Interviewer: The target is a CarD-like/TRCF RNAP-interacting domain-containing protein from Lachnospiraceae.

Target sequence: MKTYHIGEKVVHCPEGVCEVEDICQIEMNKIKKYYYRLKPIQSNVKVVYIPIDKIEMHVRPLKTKQELEKIFCIEPEEQLICYRNPQKRMDIQNQAVREDDAVMLIQLIKMYRRKRQKNHISLGDARWLKEAECYLFSEMSEVLECDYNFLLQCAQYNQKIECA

Starting minibinder: MPRSIAEALAEDADLILQADDAIVLRLPDRTLTFRFDARVRGDPRVRQLRRLIAEGAISPEELVASLDYLFAHGRIEEER

Predicted complex (target, then binder):
């Protein structure tokens, strides 16, 4: 069982990178329960409490710089399909976030940001895009030590960062 | 089914999330959301809670007490 320490960074789905701010106890009716108190660094969510025995279901360690550099360089495949059925499309997109499918996530993010330059995207896709960006790019920003919005601009305009 | 927040926590909530506009409890089979809407924004306890959440300085004891109060005086949205 992995134990996280105060000050440690973890990735929470879908809030992205969080810092372990505290480990605290709540007692109700003589039952004591311990929580990690997480603070997302890029989200408008202020704090997340997760029971210590549930932490592995909700967080993971950050990826390495090398892994994220490789992920950032991935371009959308020509055959990357946005399903026309909105429900099926949203199910697949949400599953990619839940399962940390970074290859799918980076491709969809690049596709939607570039598509939005010329055409509207649906409200549902735009909401998903903002969540997916926060999830993946908060981690890239933290690990690569690059500004969050700068990385998104680089992805949108196909500009390189130090990927080698 | 209407339950107190303390009972929801006893049902082994997976996650408690606090944002400027809502508090969210994720349970194994459903999500409970209390939104800070117009009906409650005038309540001094809600204003104090929102200030504390914005500052990131809400204690476990204040959290529990606030959730029980909000459940008694506000609306809980349920989503499966």
């Amino acid at each position: 069982m992995k134990t996280y320490h105060i000050g440690e960074k973890v990735v929470h789905c879908p809030e992205g990178v969080c810092e372990v701010e505290d480990i605290c106890q709540i007692e109700m009716n003589k039952i004591k329960k311990y929580y990690y108190r997480l603070k997302p660094i890029q989200s408008n969510v202020k704090v997340v409490y997760i029971p210590i025995d549930k932490i592995e279901m909700h967080v993971r360690p950050l990826k390495t710089k090398q892994e994220l550099e490789k992920i950032f360089c991935i371009e959308p495949e020509e055959q990357l399909i946005c399903y026309r059925n909105p429900q099926k499309r949203m199910d697949i997109q949400n599953q990619a976030v839940r399962e940390d499918d970074a290859v799918m996530l980076i491709q969809l993010i690049k596709m939607y940001r570039r598509k939005r330059q010329k055409n509207h995207i649906s409200l549902g896709d735009a909401r998903w895009l903002k969540e997916a960006e926060c999830y993946l790019f908060s981690e890239m920003s933290e690990v690569l030590e690059c500004d969050y919005n700068f990385l998104l601009q680089c992805a949108q305009y196909n500009q390189k960062i130090e990927c080698a | 089914m209407p339950r107190s927040i303390a009972e929801a926590l006893a049902e082994d909530a997976d996650l408690i999330l606090q944002a400027d506009d809502a508090i969210v409890l994720r349970l194994p089979d459903r999500t409970l959301t209390f939104r800070f809407d117009a009906r409650v924004r005038g309540d001094p306890r809600v204003r104090q809670l929102r200030r504390l959440i914005a500052e990131g300085a809400i204690s476990p004891e204040e959290l529990v007490a606030s959730l029980d109060y909000l459940f008694a005086h506000g609306r809980i949205e349920e989503e499966r």

Designer: Every structure and outcome here is computed, with no lab measurement behind it.

Interviewer: Estimate whether Ile16Ala/Ile58Trp/Pro60Glu in the binder improves, impairs or maintains binding.

Designer: It likely impairs it greatly. In the starting design, our parent, strand residue Ile16 and loop residue Ile58 make backbone hydrogen bonds to the target's Tyr49, while Pro60 in helix 3 rests on its Ile26. The candidate sits differently, and none of the replacements keeps a steady contact. The blame can't be assigned to one swap.

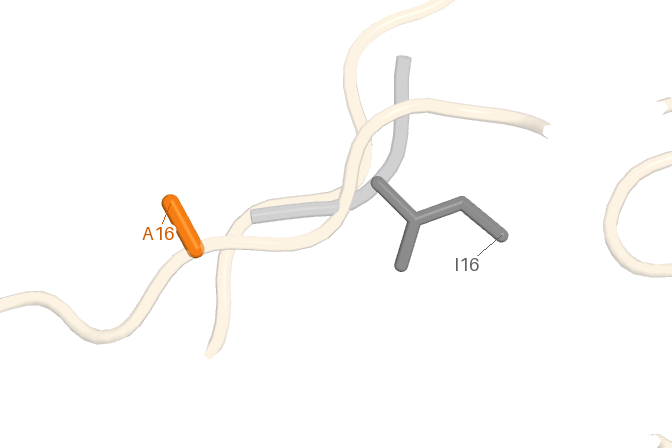
Ile16Ala, with the old binder laid onto the new pose, shows the old side chain in gray and the new in orange, with no target residue (blue in these close-ups) near enough to draw. Here and below, any dashes link polar atoms that lie close in one sampled model; the description keeps to bonds found in a majority of the models.

Interviewer: Is it true that Leu9Ile/Leu63Pro/Val64Asp would leave binding unaffected?

Designer: No, predicted binding drops sharply. The parent's Leu9, in helix 1, and Val64, in helix 3, both touch the target's Met28, while Leu63 has no steady contact. The candidate cannot be placed reliably. A charge beside methionine or a proline within a helix could each be responsible.

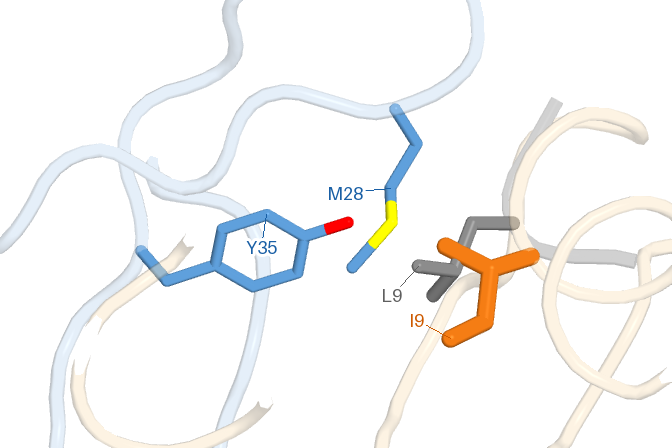
Leu9Ile is shown with the target's Met28 and Tyr35.

Interviewer: Is binding preserved, improved or reduced following Leu9Met/Gln18Arg/Leu63Phe?

Designer: Greatly reduced, in the prediction. The parent's Gln18 pairs its strand backbone with the target's Lys46 and Val47, and Leu9 meets the target's Met28. With no dependable pose for the candidate, contacts can't tell us which swap matters.

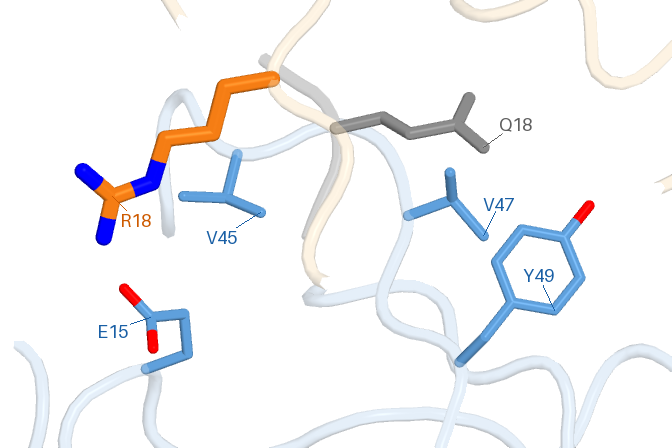
Gln18Arg is laid onto the parent's pose, with the target's Glu15, Val45, Val47 and Tyr49.

Interviewer: True or false: Asp14Ile strengthens binding.

Designer: True, predicted binding improves. Asp14, in the binder's first strand, forms a salt bridge with the target's Lys54 and a backbone hydrogen bond to its His58. Isoleucine instead nestles against the target's Ile50 and His58, suggesting that this patch welcomes a nonpolar side chain. The pose also shifts, and the binder's Leu15 takes over from Ile16 in backbone pairing with the target's Tyr49. This becomes the parent.

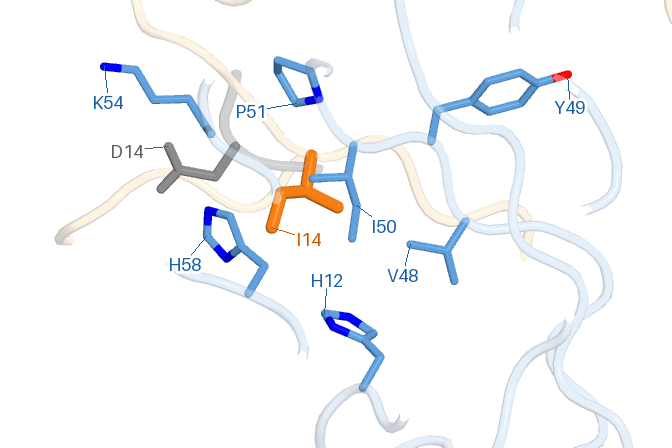
Asp14Ile is shown with target residues including Ile50, Lys54 and His58.

Interviewer: Does Gln18Arg alone reduce this parent's affinity?

Designer: No, it raises the predicted affinity. In the shifted pose, Gln18 only grazes the target's Asn44 and Val45. Arginine lies against Val45, perhaps helped by its longer hydrocarbon stem, although the binder's Ala19 loses a backbone bond to Asn44. So a swap from an unsuccessful combination can help alone on another parent. It is carried forward.

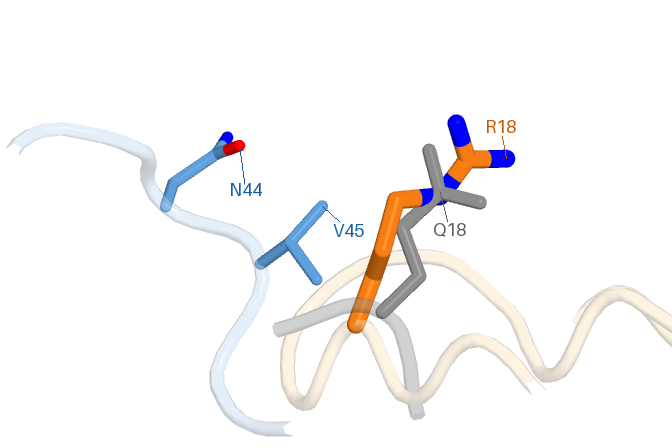
Gln18Arg is shown with the target's Asn44 and Val45.

Interviewer: Estimate whether Leu17Arg improves, impairs or maintains binding.

Designer: It likely impairs it severely. The binder's Leu17 now makes the backbone bonds to the target's Lys46 and Val47, and lies against Val47 and Tyr49. Arginine keeps only a contact with Lys46, and the pose moves. A positive charge probably suits this nonpolar surface poorly, especially near a lysine.

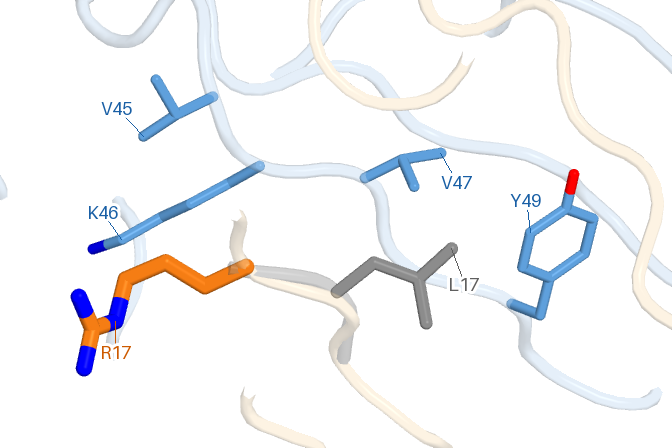
Leu17Arg is shown with the target's Val45, Lys46, Val47 and Tyr49.

Interviewer: Would Ile5Met/Ile16Val/Leu17Phe leave binding unaffected?

Designer: No, binding is expected to drop. Met5, in helix 1, reaches the target's Met28, which Ile5 only brushes. Val16 still touches the target's Val45 and Val48, and Phe17 keeps leucine's backbone bonds and packing partners. The binder's Arg26 even gains contacts with the target's His12 and Pro14, so the contacts don't explain the decline.

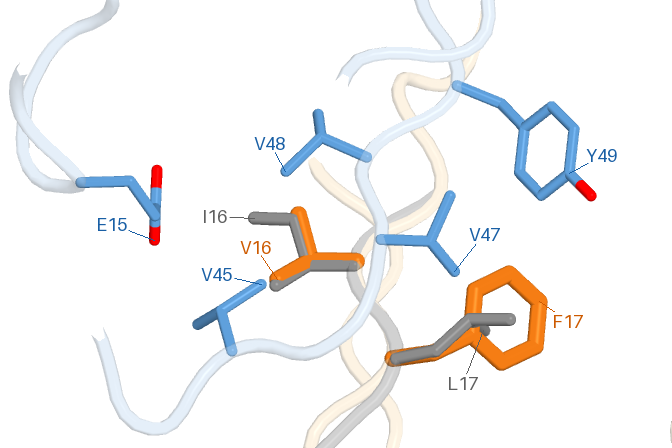
Leu17Phe and Ile16Val are shown with the target's Glu15, Val45, Val47, Val48 and Tyr49.

Interviewer: Is binding preserved, improved or reduced following Leu9Ile/Ile14Asn/Pro60Leu?

Designer: Roughly preserved, as modelled. Ile9 touches the target's Lys33 but gives up leucine's backbone bond to it and its contact with Met28. Asn14 stays against the target's Ile50 and His58, adding a hydrogen bond to the histidine. Leu60 settles among the target's Cys24, Ile26, Tyr35 and Tyr49, where proline makes little contact. Gains and losses may cancel, and the parent stays.

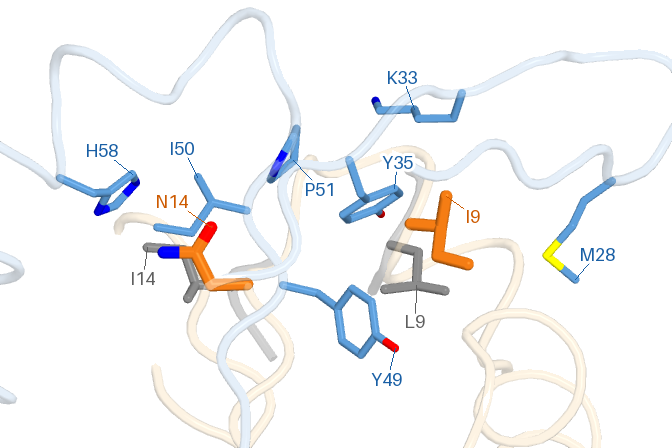
Ile14Asn and Leu9Ile are shown with target residues including Met28, Lys33, Ile50 and His58.

Interviewer: True or false: Pro2Leu/Ile14Asp/Leu17Arg strengthens binding.

Designer: False; predicted binding gets much weaker, and no reliable pose emerges. Pro2, in a loop, has no steady target contact to lose. The other swaps undo the helpful Asp14Ile and repeat the harmful Leu17Arg, putting charges where nonpolar side chains meet the target. Both are plausible causes.

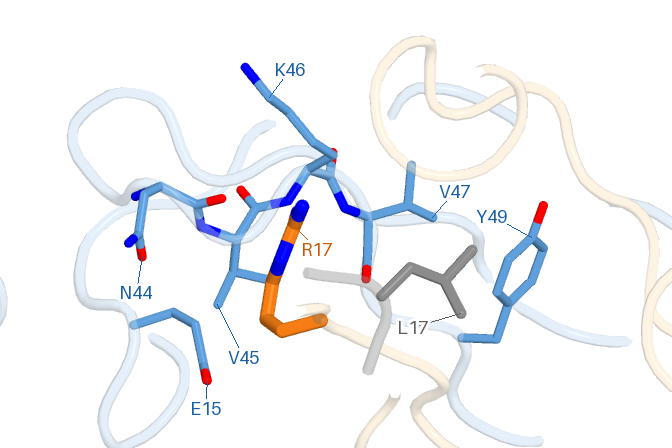
Leu17Arg is laid onto the parent's pose, with target residues including Lys46, Val47 and Tyr49.

Interviewer: Does Leu15Glu reduce affinity?

Designer: Yes, the expected affinity falls steeply. The binder's Leu15 pairs its backbone with the target's Tyr49 and also packs against that residue. With glutamate, the complex has no trustworthy arrangement. Burying a carboxylate here probably costs too much for the strand pairing to hold.

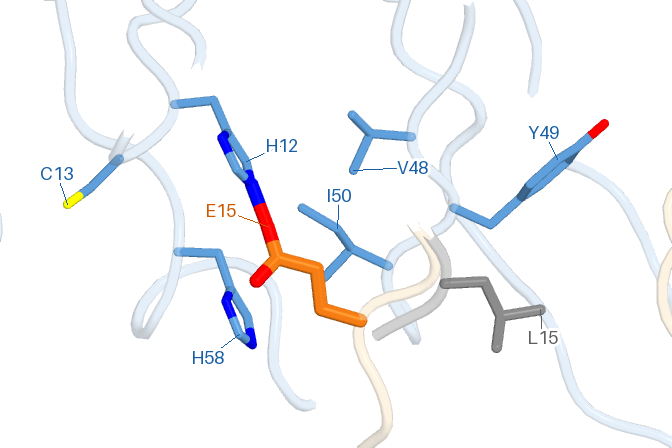
Leu15Glu is shown with target residues including Val48, Tyr49 and Ile50.

Interviewer: Estimate whether Asp12Tyr improves, impairs or maintains binding.

Designer: It likely impairs it badly. Asp12, in the loop before the binder's first strand, forms salt bridges with the target's Lys33 and Lys54, despite the like charge of its nearby Asp53. Tyrosine merely leans on Lys54, and the binder's Leu17 and Arg18 lose packing too. The lysines seem to call for a negative charge.

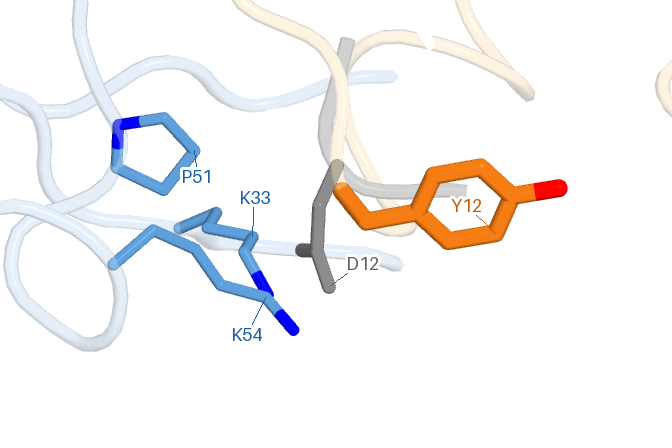
Asp12Tyr is shown with the target's Lys33, Pro51 and Lys54.

Interviewer: Is it true that Leu17Lys would leave binding unaffected?

Designer: No, modelled binding drops a long way. Like arginine, lysine touches only the target's Lys46, losing leucine's backbone pairing and its packing on Val47 and Tyr49. The binder's Asp12 also loses its salt bridge to the target's Lys54. This reinforces the inference that position 17 tolerates positive charge poorly.

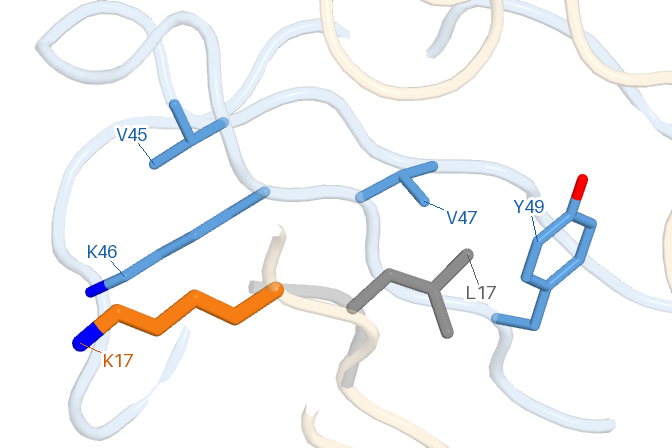
Leu17Lys is shown with the target's Val45, Lys46, Val47 and Tyr49.

Interviewer: Is binding preserved, improved or reduced following Ala13Ile?

Designer: Predicted binding is much reduced. Alanine and isoleucine alike only skim the target's Tyr35, Tyr49 and Pro51, so the contacts offer no explanation. Possibly a bulky, branched side chain strains this binder loop.

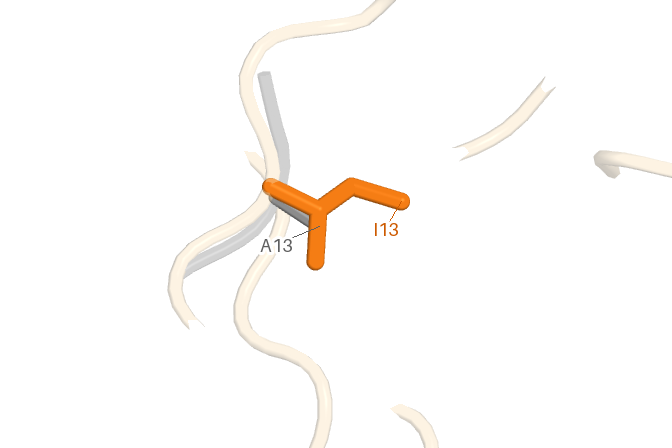
Ala13Ile is shown with no target residue near enough to draw.

Interviewer: True or false: Pro60Arg strengthens binding.

Designer: False; computed binding gets far weaker. Arginine reaches the target's Ile26 and Tyr35, where proline makes little contact, but the pose shifts and the binder's Ala6 and Leu9 come away from the target's Met28. Since the candidate containing Leu60 holds its own, charge or length may matter more here than losing proline.

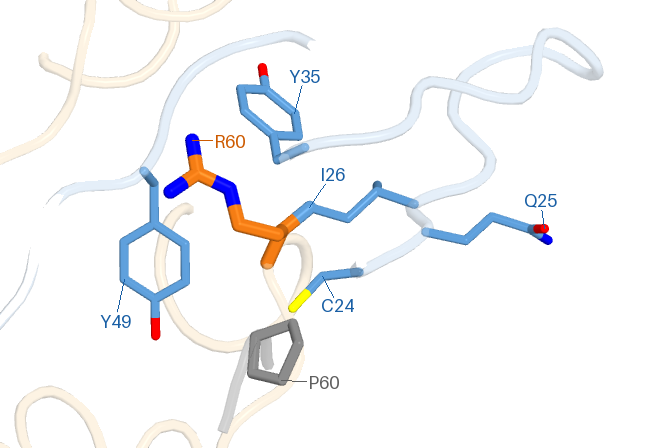
Pro60Arg is shown with the target's Cys24, Gln25, Ile26, Tyr35 and Tyr49.

Interviewer: Does Val46Ala/Arg47Glu/Glu61Asp in the binder reduce affinity?

Designer: No, it raises the predicted affinity. Positions 46 and 47 in helix 2 and position 61 in helix 3 have no steady target contact before or after. Elsewhere, the binder's Leu15 gains the target's Tyr35, and Ala19 regains its backbone bond to the target's Asn44. Meanwhile, the binder's Leu17, Arg18 and Ile53 lose packing on the target's Val47, Val45 and Lys46, respectively. The effect seems indirect, perhaps through the fold or overall charge, and no swap can be singled out. All are kept.

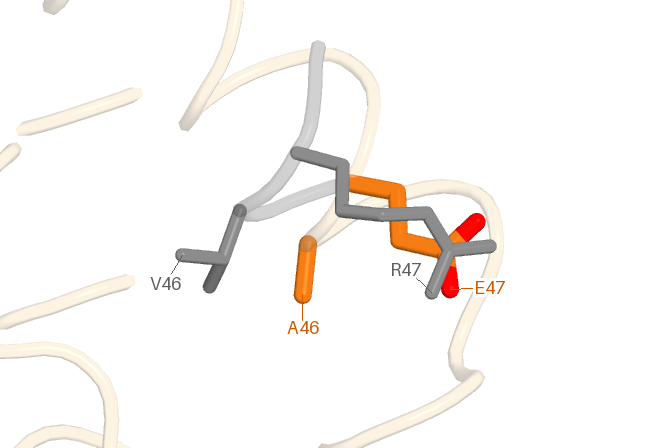
Val46Ala and Arg47Glu are shown with no target residue near enough to draw.

Interviewer: Which design is best overall?

Designer: That last candidate, carrying Asp14Ile/Gln18Arg/Val46Ala/Arg47Glu/Glu61Asp. It has a confidently modelled interface and is predicted to bind far better than the starting design.

Final sequence: MPRSIAEALAEDAILILRADDAIVLRLPDRTLTFRFDARVRGDPRAEQLRRLIAEGAISPDELVASLDYLFAHGRIEEER

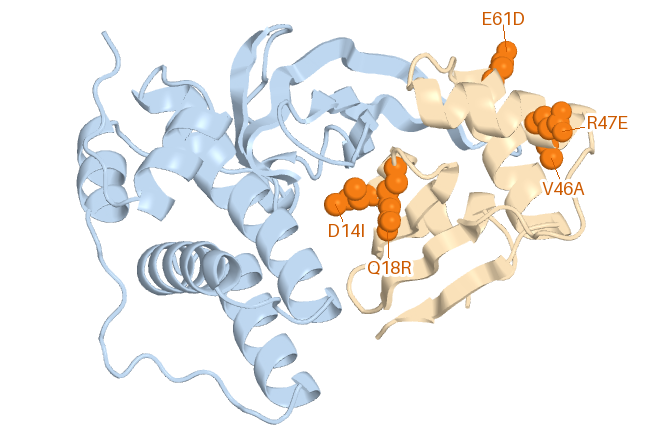
The final complex has the target in pale blue and the binder in pale orange, with side chains that differ from the start as orange spheres.

Interviewer: What does this target want from a binder?

Designer: The predictions favor a nonpolar strand whose backbone pairs with the target, through binder Leu15 to Tyr49, Leu17 to Lys46 and Val47, and the adjoining Ala19 to Asn44. The binder's Ile16 covers the target's Val45 and Val48. Position 14, against the target's Ile50 and His58, prefers isoleucine to aspartate, though asparagine is tolerated in one combination. Arginine at 18 helps on the Ile14 background, although its packing doesn't persist.

Around that strand, the predictions favor an acidic residue at 12, facing the target's Lys33 and Lys54, and a small one at 13. In the final model, the binder's nonpolar Ile5, Leu9 and Val64 meet the target's Met28, Leu63 meets its Ile26 and Tyr49, and Arg26 forms a salt bridge with its Glu15, though none of these is tested alone. The predictions argue against glutamate at 15, positive charge at 17 or 60, tyrosine at 12 and isoleucine at 13.